# A minibinder against a TfoX C-terminal domain

The surface this binder covers is built from short helices and the loops between them. It combines exposed hydrophobic side chains, including a tryptophan and methionines, with backbone groups available for hydrogen bonding and several positive charges. It belongs to a TfoX C-terminal domain-containing protein from Rhodobacterales.

Target: MGTPLDSLRNIGPAMTDRFVRIGIRDVEGFRAMGADAAYARMLTEGERPHIMVFTAMVLALQGRDWRALSSADKADIKARYTSCRTLVEKGELPPPAQDPDEAAISPELSAFLDHMGLSPR

Starting binder, 63 residues: PKFSKEDRKLARELKKILRGYDKGKESEVYDEFAKISKRLGPNNMPDFFEEHVPDEPFDKFFQ

The two are predicted to dock like this:
Amino acid sequence: MGTPLDSLRNIGPAMTDRFVRIGIRDVEGFRAMGADAAYARMLTEGERPHIMVFTAMVLALQGRDWRALSSADKADIKARYTSCRTLVEKGELPPPAQDPDEAAISPELSAFLDHMGLSPR
Amino acid sequence: PKFSKEDRKLARELKKILRGYDKGKESEVYDEFAKISKRLGPNNMPDFFEEHVPDEPFDKFFQ
């Protein structure tokens, strides 16, 4: 079993339910997918767009709480949020993250992608 | 979680601050975030924003 999602900063019960709906069960799966791909998948499931929900996900992966964001942080979040919405409107999705700490797909991520409907079992 | 009348008051206050936002007022936004976090816990803040504070007021804050 992986690390519980609600052990991340900014992630509570409602956010956990959203992750489960898109097939993310734990922190390891979320980190491997990344905020952009995960959020875009939430949008395809019918979630209303909200920049602060996306911000919460970005900050959670960075280990940051709701304290001050720099101008660069805000610009980065805004651009990524806008890109997620644009791609989903086109029927596209961002690719899973190339996290600087995680360059290769782990066995757990591979199984997660299969669970997301890429491999019948 | 259930949101009370006090939660809606905090939401109205935050919306006013965001709609009047400029870069000299960043501390007011973060002071309001701190009030909300103290009341609800940081992990419930996304649900609070989604329920009570629409996306649009945040436009200036993220410029």

All structures and effects on binding described here are a model's predictions, and none has been measured.

In the starting complex, binder Phe33, Phe49, Phe58 and Phe62 gather around target Met52, while binder Met45, Pro46 and Phe49 rest against target Trp66. Salt bridges join binder Glu26, Glu50 and Asp55 to target Lys74, Arg18 and Arg85, respectively. Each step edits the binder and is compared with the running best, initially this design.

## Step 1: Lys9Glu, Glu32Leu, Ala34Ser, His52Phe

With these edits to the first three helices, predicted affinity rises, and the variant becomes the running best. None of the four positions holds a steady contact with the target, before or after. Elsewhere, binder Asp55 gains packing on target Ile51, while Pro46 loses target Met15 and Ala56. These shifts do not explain the gain, and no single edit can be credited.

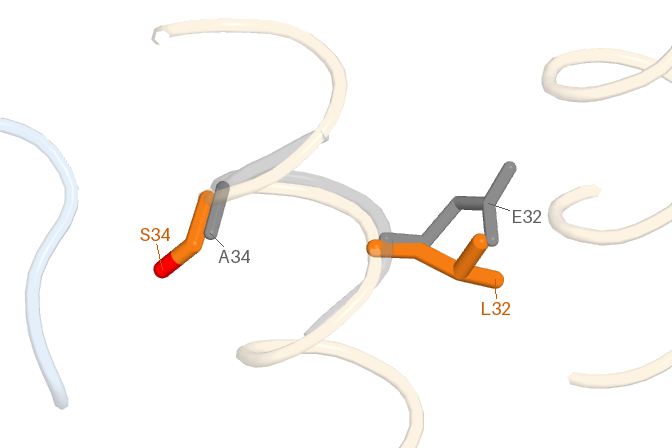
Ala34Ser and Glu32Leu, with no target residue near enough to draw; close-ups show old side chains in gray, new ones in orange and target residues in blue. Here and below, any dashes link polar atoms that lie close in one sampled model; the description keeps to bonds found in a majority of the models.

## Step 2: Lys23Glu, Phe33Ile, Glu50Asp, Phe58Met

This combination comes out far behind in the prediction and is dropped. In helix 2, binder Ile33 only grazes target Met52, which the phenylalanine covered, and position 23 loses a marginal contact. Asp50 in helix 3 keeps the salt bridge to target Arg18 but no longer packs against target His50 and Val53. Met58 also lets go of target His50. Thinner packing is a plausible cause, and retaining the charge pair is not enough.

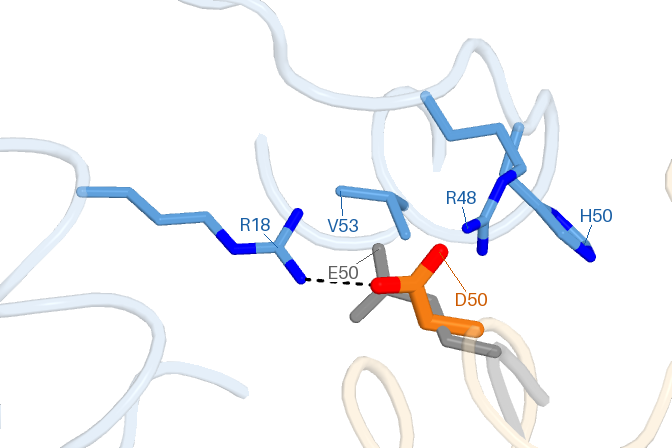
Glu50Asp with target Arg18, Arg48, His50 and Val53.

## Step 3: Phe58Ile, Phe62Tyr

These helix 4 edits leave predicted affinity about level, so the running best stays. Binder Ile58 keeps target Ile51 and Met52 but loses His50. Tyr62 gives up packing on target Met52 and Ile77 and hydrogen-bonds to target Thr55, perhaps a compensation. Binder Tyr30 also trades its bond to the target Leu69 backbone for other contacts, so that bond seems replaceable.

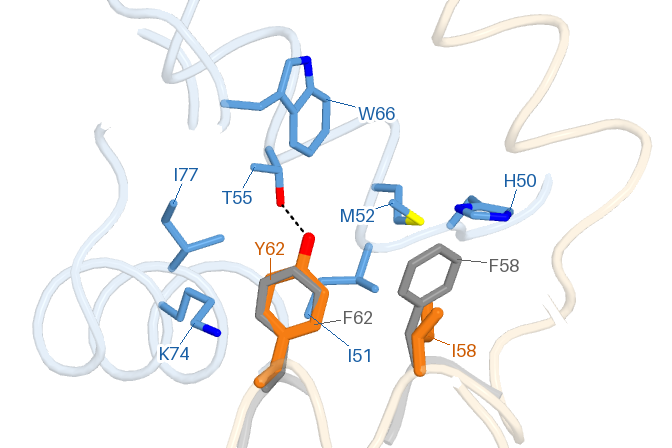
Phe62Tyr and Phe58Ile among target His50, Ile51, Met52, Thr55, Lys74 and Ile77.

## Step 4: Tyr30Val, Val53Ser

The modelled interface deteriorates sharply with this pair, which is set aside. Binder Tyr30, in helix 2, lay against target Arg67 and Ala68 and bonded to the Leu69 backbone. Valine, short and without a hydroxyl, retains only Arg67. Ser53, in the loop after helix 3, preserves the backbone hydrogen bond to target His50. The contacts point toward position 30, though the edits are not separated.

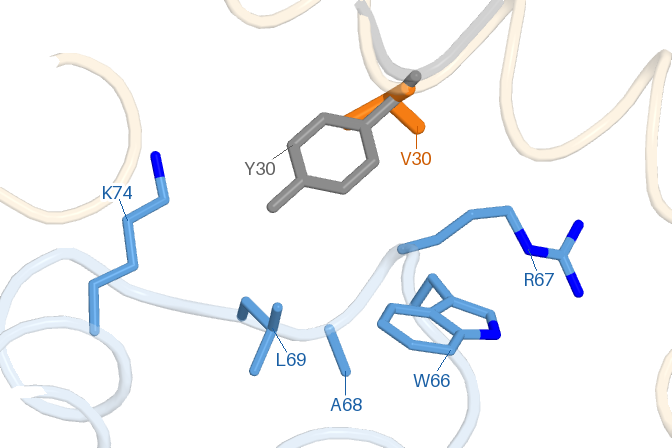
Tyr30Val beside target Trp66, Arg67, Ala68 and Leu69.

## Step 5: Val53Gln, Phe61Tyr

The variant is predicted to bind much worse and is not kept. Binder Tyr61, in helix 4, packs on target Lys74 just as phenylalanine did. Gln53, however, loses the backbone hydrogen bond to target His50, and binder Tyr30 loses its bond to target Leu69. A side-chain change can disturb a backbone contact, here possibly by shifting the loop.

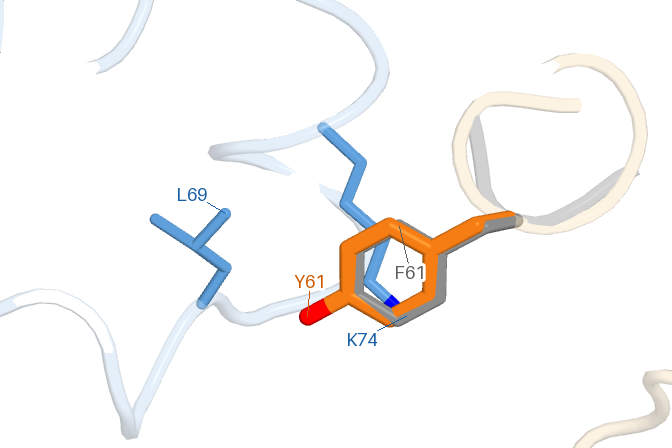
Phe61Tyr next to target Leu69 and Lys74.

## Step 6: Leu14Phe, Tyr30Leu, Met45Ile, Lys60Gln

Together these edits underperform badly in silico and are discarded. Binder positions 14 and 60 stay clear of the target. Leu30 holds target Arg67 but loses Ala68 and Leu69. In helix 3, Ile45 lacks methionine's contact with target Trp66, perhaps because the branched side chain has less reach. Binder Asn43 also slips off target Asn10.

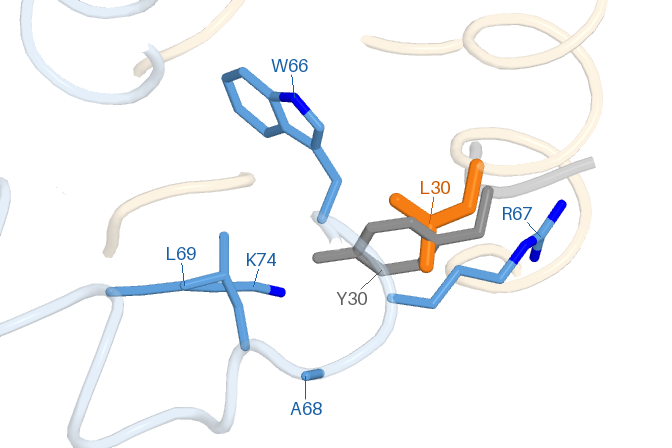
Tyr30Leu with target Trp66, Arg67, Ala68 and Leu69.

## Step 7: Pro46Leu, Phe58Tyr

Predicted affinity falls steeply, and the running best is unchanged. Binder Leu46, in helix 3, touches more of the target than proline did, adding Met15, Val53 and Ala56 to Trp66. Tyr58 keeps target Ile51 and Met52 but loses His50. Binder Pro42 and Asn43 lose contacts with target Trp66 and Asn10, so the bulkier leucine may displace its neighbours. Wider contact need not mean a better fit.

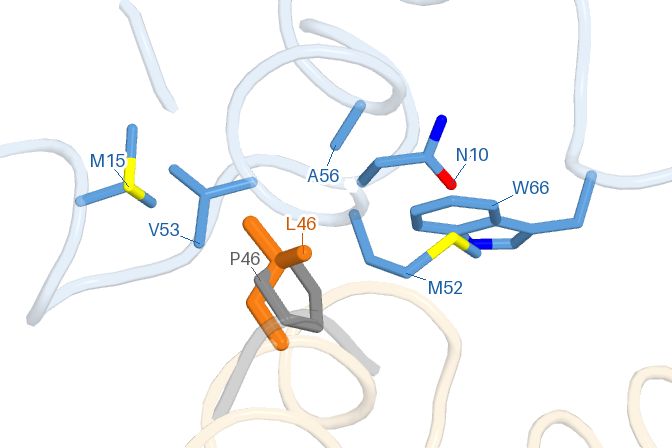
Pro46Leu among target Met15, Val53, Ala56 and Trp66.

## Step 8: Phe33Asn, Glu50His

This pair finishes far behind in the prediction and goes no further. The small, polar Asn33 of the binder only brushes target Met52 and Trp66. Binder His50 turns to target Arg48, abandoning the Arg18 salt bridge, and Phe49 loses its backbone bond to target His50. Hydrophobic cover and charge pairing disappear together, and either loss could matter.

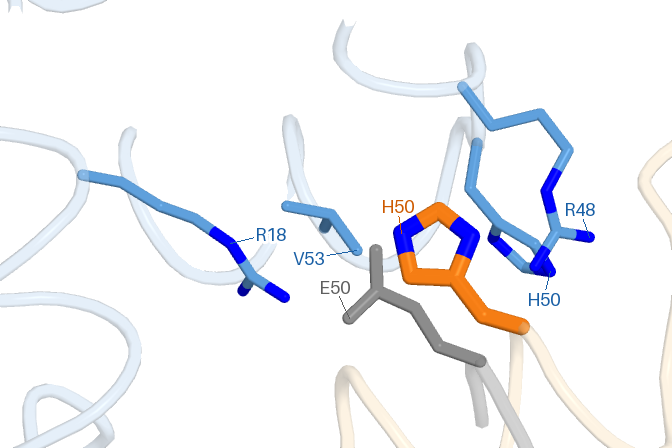
Glu50His near target Arg18, Arg48, His50 and Val53.

## Step 9: Glu50Ser, Phe58Val

With two smaller side chains, the design is predicted to bind far worse and is dropped. Binder Ser50 hydrogen-bonds to target Arg18 and His50 but offers neither glutamate's charge nor its packing on target Val53. Val58 loses target His50, although isoleucine did so in step 3 without an overall penalty. That casts more suspicion on position 50.

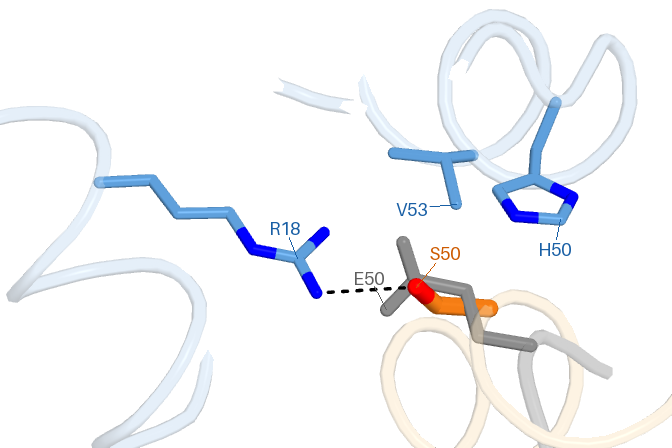
Glu50Ser with target Arg18, His50 and Val53.

## Step 10: Glu26Arg, Asn43Tyr, Glu50Gln, Phe58Val

The modelled interface deteriorates greatly, and none of these edits is retained. In helix 2, binder Arg26 exchanges the salt bridge to target Lys74 for a bond to the Leu69 backbone. Tyr43, in helix 3, spreads over the target loop from Asn10 to Pro13 but lacks asparagine's hydrogen bonds to its backbone. Gln50 bonds to target Glu47 and Arg48 in place of Arg18, and Val58 again loses target His50. The new contacts apparently cannot repay the lost polar pairings.

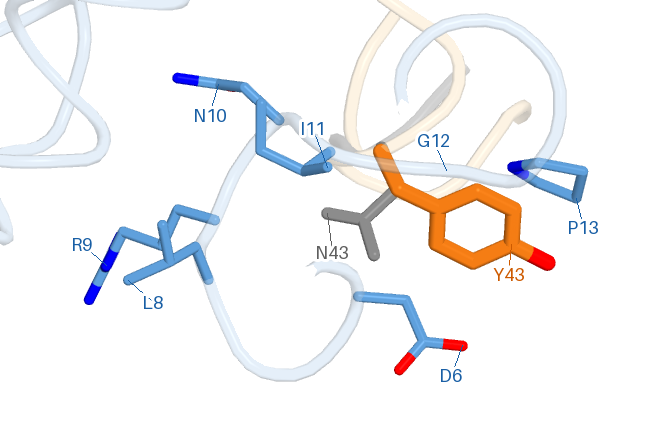
Asn43Tyr against target Asn10, Ile11, Gly12 and Pro13.

## Step 11: Met45Phe, Phe49Gln, Val53Gln, Phe61Gln

This variant underperforms heavily in silico and is set aside. The model cannot place it reliably, so its contacts are unknown. The original side chains at binder positions 45, 49 and 61 covered target Trp66, Met52 and Lys74, and Val53 bonded to target His50 through its backbone. Putting glutamine at three of these sites plausibly removes too much hydrophobic surface.

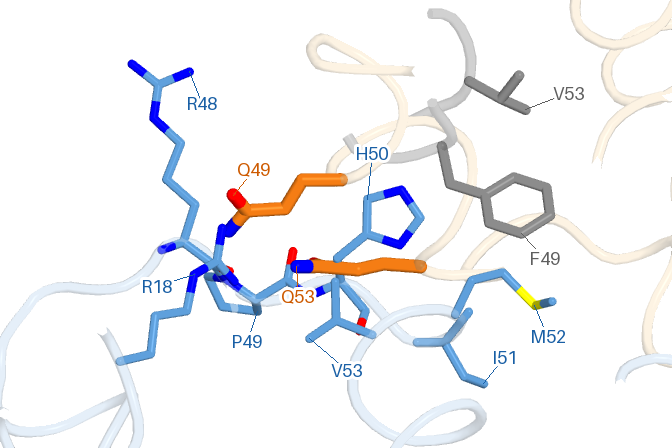
Phe49Gln and Val53Gln, with the variant laid onto the earlier design's pose, near target His50, Ile51 and Met52.

## Step 12: Tyr30Met, Glu50Tyr, Val53Pro, Phe58Tyr

A large fall in predicted affinity follows, and the running best stands. Binder Met30 packs on target Trp66 and Arg67 but loses Ala68 and Leu69. Tyr50 lies against target Arg18 and bonds to Glu47, without a salt bridge. Pro53, which has no backbone NH to donate, loses contact with target His50. Tyr58 keeps phenylalanine's contacts, so the other edits look likelier causes.

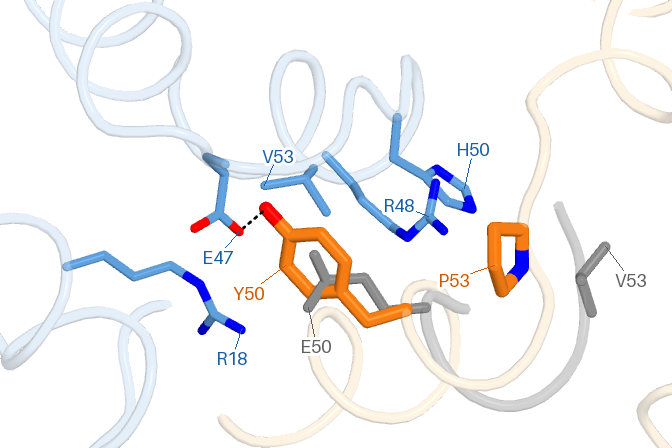
Glu50Tyr and Val53Pro with target Arg18, Glu47, His50 and Val53.

## Step 13: Ser27Asp, Pro57Met

The pair comes out ahead in the prediction and joins the edits of step 1 in the new running best. Neither binder position, in helices 2 and 4, steadily touches the target before or after. Binder Asn43 regains a backbone bond to target Gly12 and Pro46 regains target Ala56, while Asp55 loses packing on target Ile51. Removing a proline might steady helix 4, and aspartate might suit the target's positive charges, but the contacts establish neither.

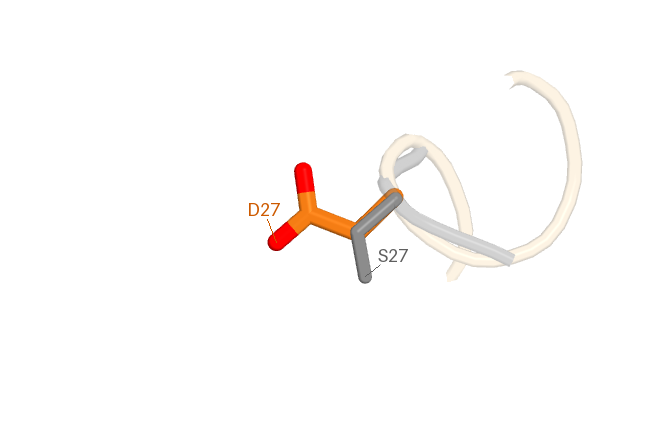
Ser27Asp, with no target residue close enough to appear.

## Step 14: Tyr30Leu, Met45Tyr

The design is predicted to bind far worse with these edits, which are discarded. Binder Leu30 contacts target Trp66 and Arg67 but not Leu69, while Tyr45 keeps methionine's packing on target Trp66. As in step 6, which changed both these positions, binder Asn43 leaves target Asn10, and now it also loses its bond to the Ile11 backbone. Helix 3 may be sitting differently.

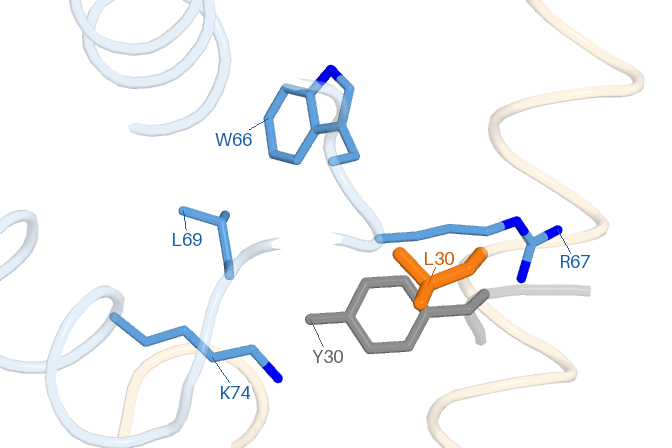
Tyr30Leu beside target Trp66, Arg67, Leu69 and Lys74.

## Step 15: Glu26Ala, Pro42Glu

In silico the variant performs about equally well, and the running best is kept. Binder Ala26 surrenders the salt bridge to target Lys74. Glu42, in helix 3 where proline made only glancing contact, packs on target Arg9 and Asn10 and forms a salt bridge with Arg9. The changes may cancel, or both bridges may be worth little.

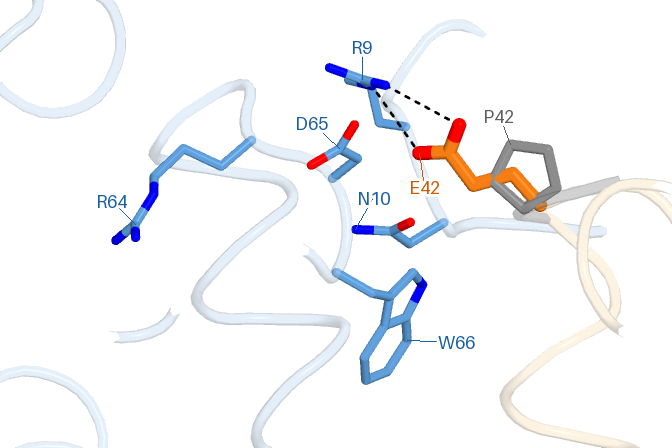
Pro42Glu near target Arg9, Asn10 and Trp66.

## Step 16: Glu26Arg, Phe49Thr, Glu50Tyr, Phe62Met

Predicted affinity drops severely, and the variant is dropped. The binder takes a different pose, in which Arg26, Thr49 and Met62 have no steady contact with the target. Tyr50 moves in among target Met15, Met52, Val53, Ala56 and Trp66. Losing two rings that covered target Met52 may be what frees the binder to move.

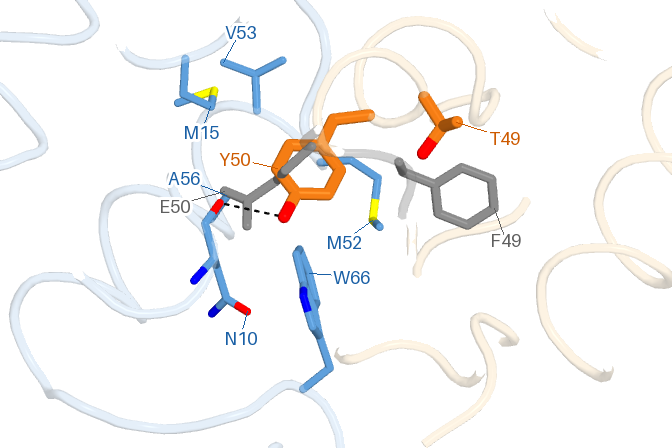
Glu50Tyr and Phe49Thr, with the old binder laid onto the new pose, among target Met15, Met52, Val53 and Trp66.

## Step 17: Phe49Leu, Phe61Asp

The modelled interface deteriorates markedly, so neither edit is carried forward. Binder Leu49 preserves the contacts with target His50, Met52 and Trp66. Asp61 loses target Lys74 despite its complementary charge, and binder Glu26 and Tyr30 shift off their partners. A ring against the lysine's aliphatic stem may serve better than a carboxylate, though leucine could also contribute to the loss.

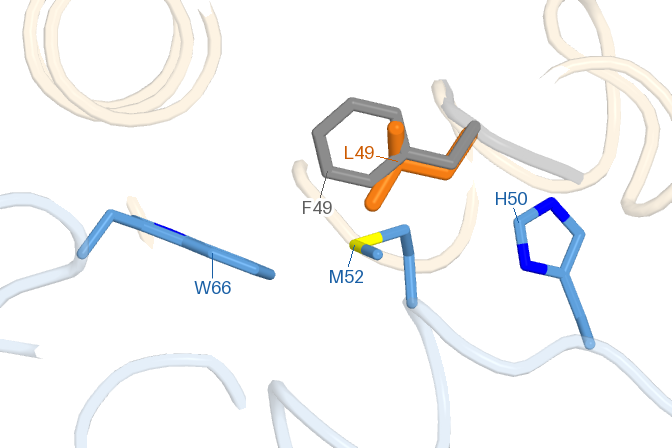
Phe49Leu against target His50, Met52 and Trp66.

## Step 18: Glu26Ala, Asp55Thr

Predicted affinity is little changed, and the running best remains. Binder Ala26 again forfeits target Lys74. Thr55, in helix 4, keeps target His50 and the bond to the Ile51 backbone but loses Tyr81 and the Arg85 salt bridge. With no new contact to compensate, both bridges appear dispensable, as solvent-exposed charge pairs often are.

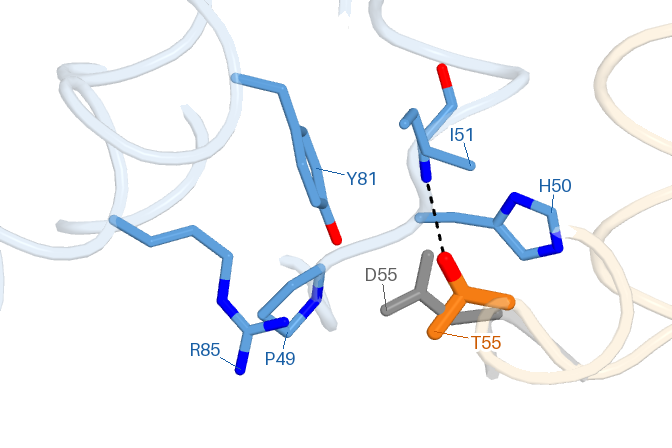
Asp55Thr with target His50, Ile51, Tyr81 and Arg85.

## The resulting design

The overall best comes from step 13 and carries Lys9Glu, Ser27Asp, Glu32Leu, Ala34Ser, His52Phe and Pro57Met. It is predicted to bind far better than the start, with a confidently modelled interface.

Final binder: PKFSKEDRELARELKKILRGYDKGKEDEVYDLFSKISKRLGPNNMPDFFEEFVPDEMFDKFFQ

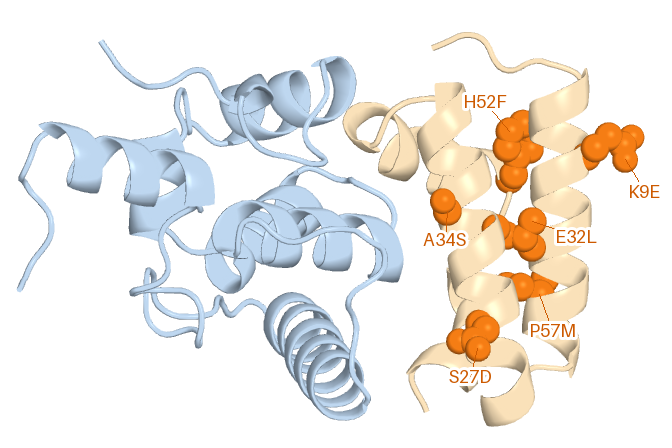
The whole final complex, with the target in pale blue, the binder in pale orange and side chains that differ from the start as orange spheres.

## What the target wants

Every step combines edits, so preferences at single positions are inferences. The predictions favor hydrophobic cover over target Ile51, Met52 and Trp66, supplied by binder Phe33, Met45, Pro46, Phe49, Phe58 and Phe62. Isoleucine at 58 with tyrosine at 62 is tolerated. They also favor Tyr30 against target Arg67 and Phe61 along target Lys74.

Among the binder's polar contacts, the predictions favor Asn43 bonding to the target backbone at Asn10 and Ile11, Val53 presenting its backbone to target His50, and Glu50, which combines charge for target Arg18 with the length to pack nearby. Every variant replacing Tyr30, Glu50 or Val53 falls far behind. The salt bridges from binder positions 26 and 55 appear optional.

The predictions disfavor small or polar replacements for the interface phenylalanines, and added bulk at binder positions 43 and 46. The only predicted gains come from leaving the contacting residues intact and editing positions that do not steadily touch the target.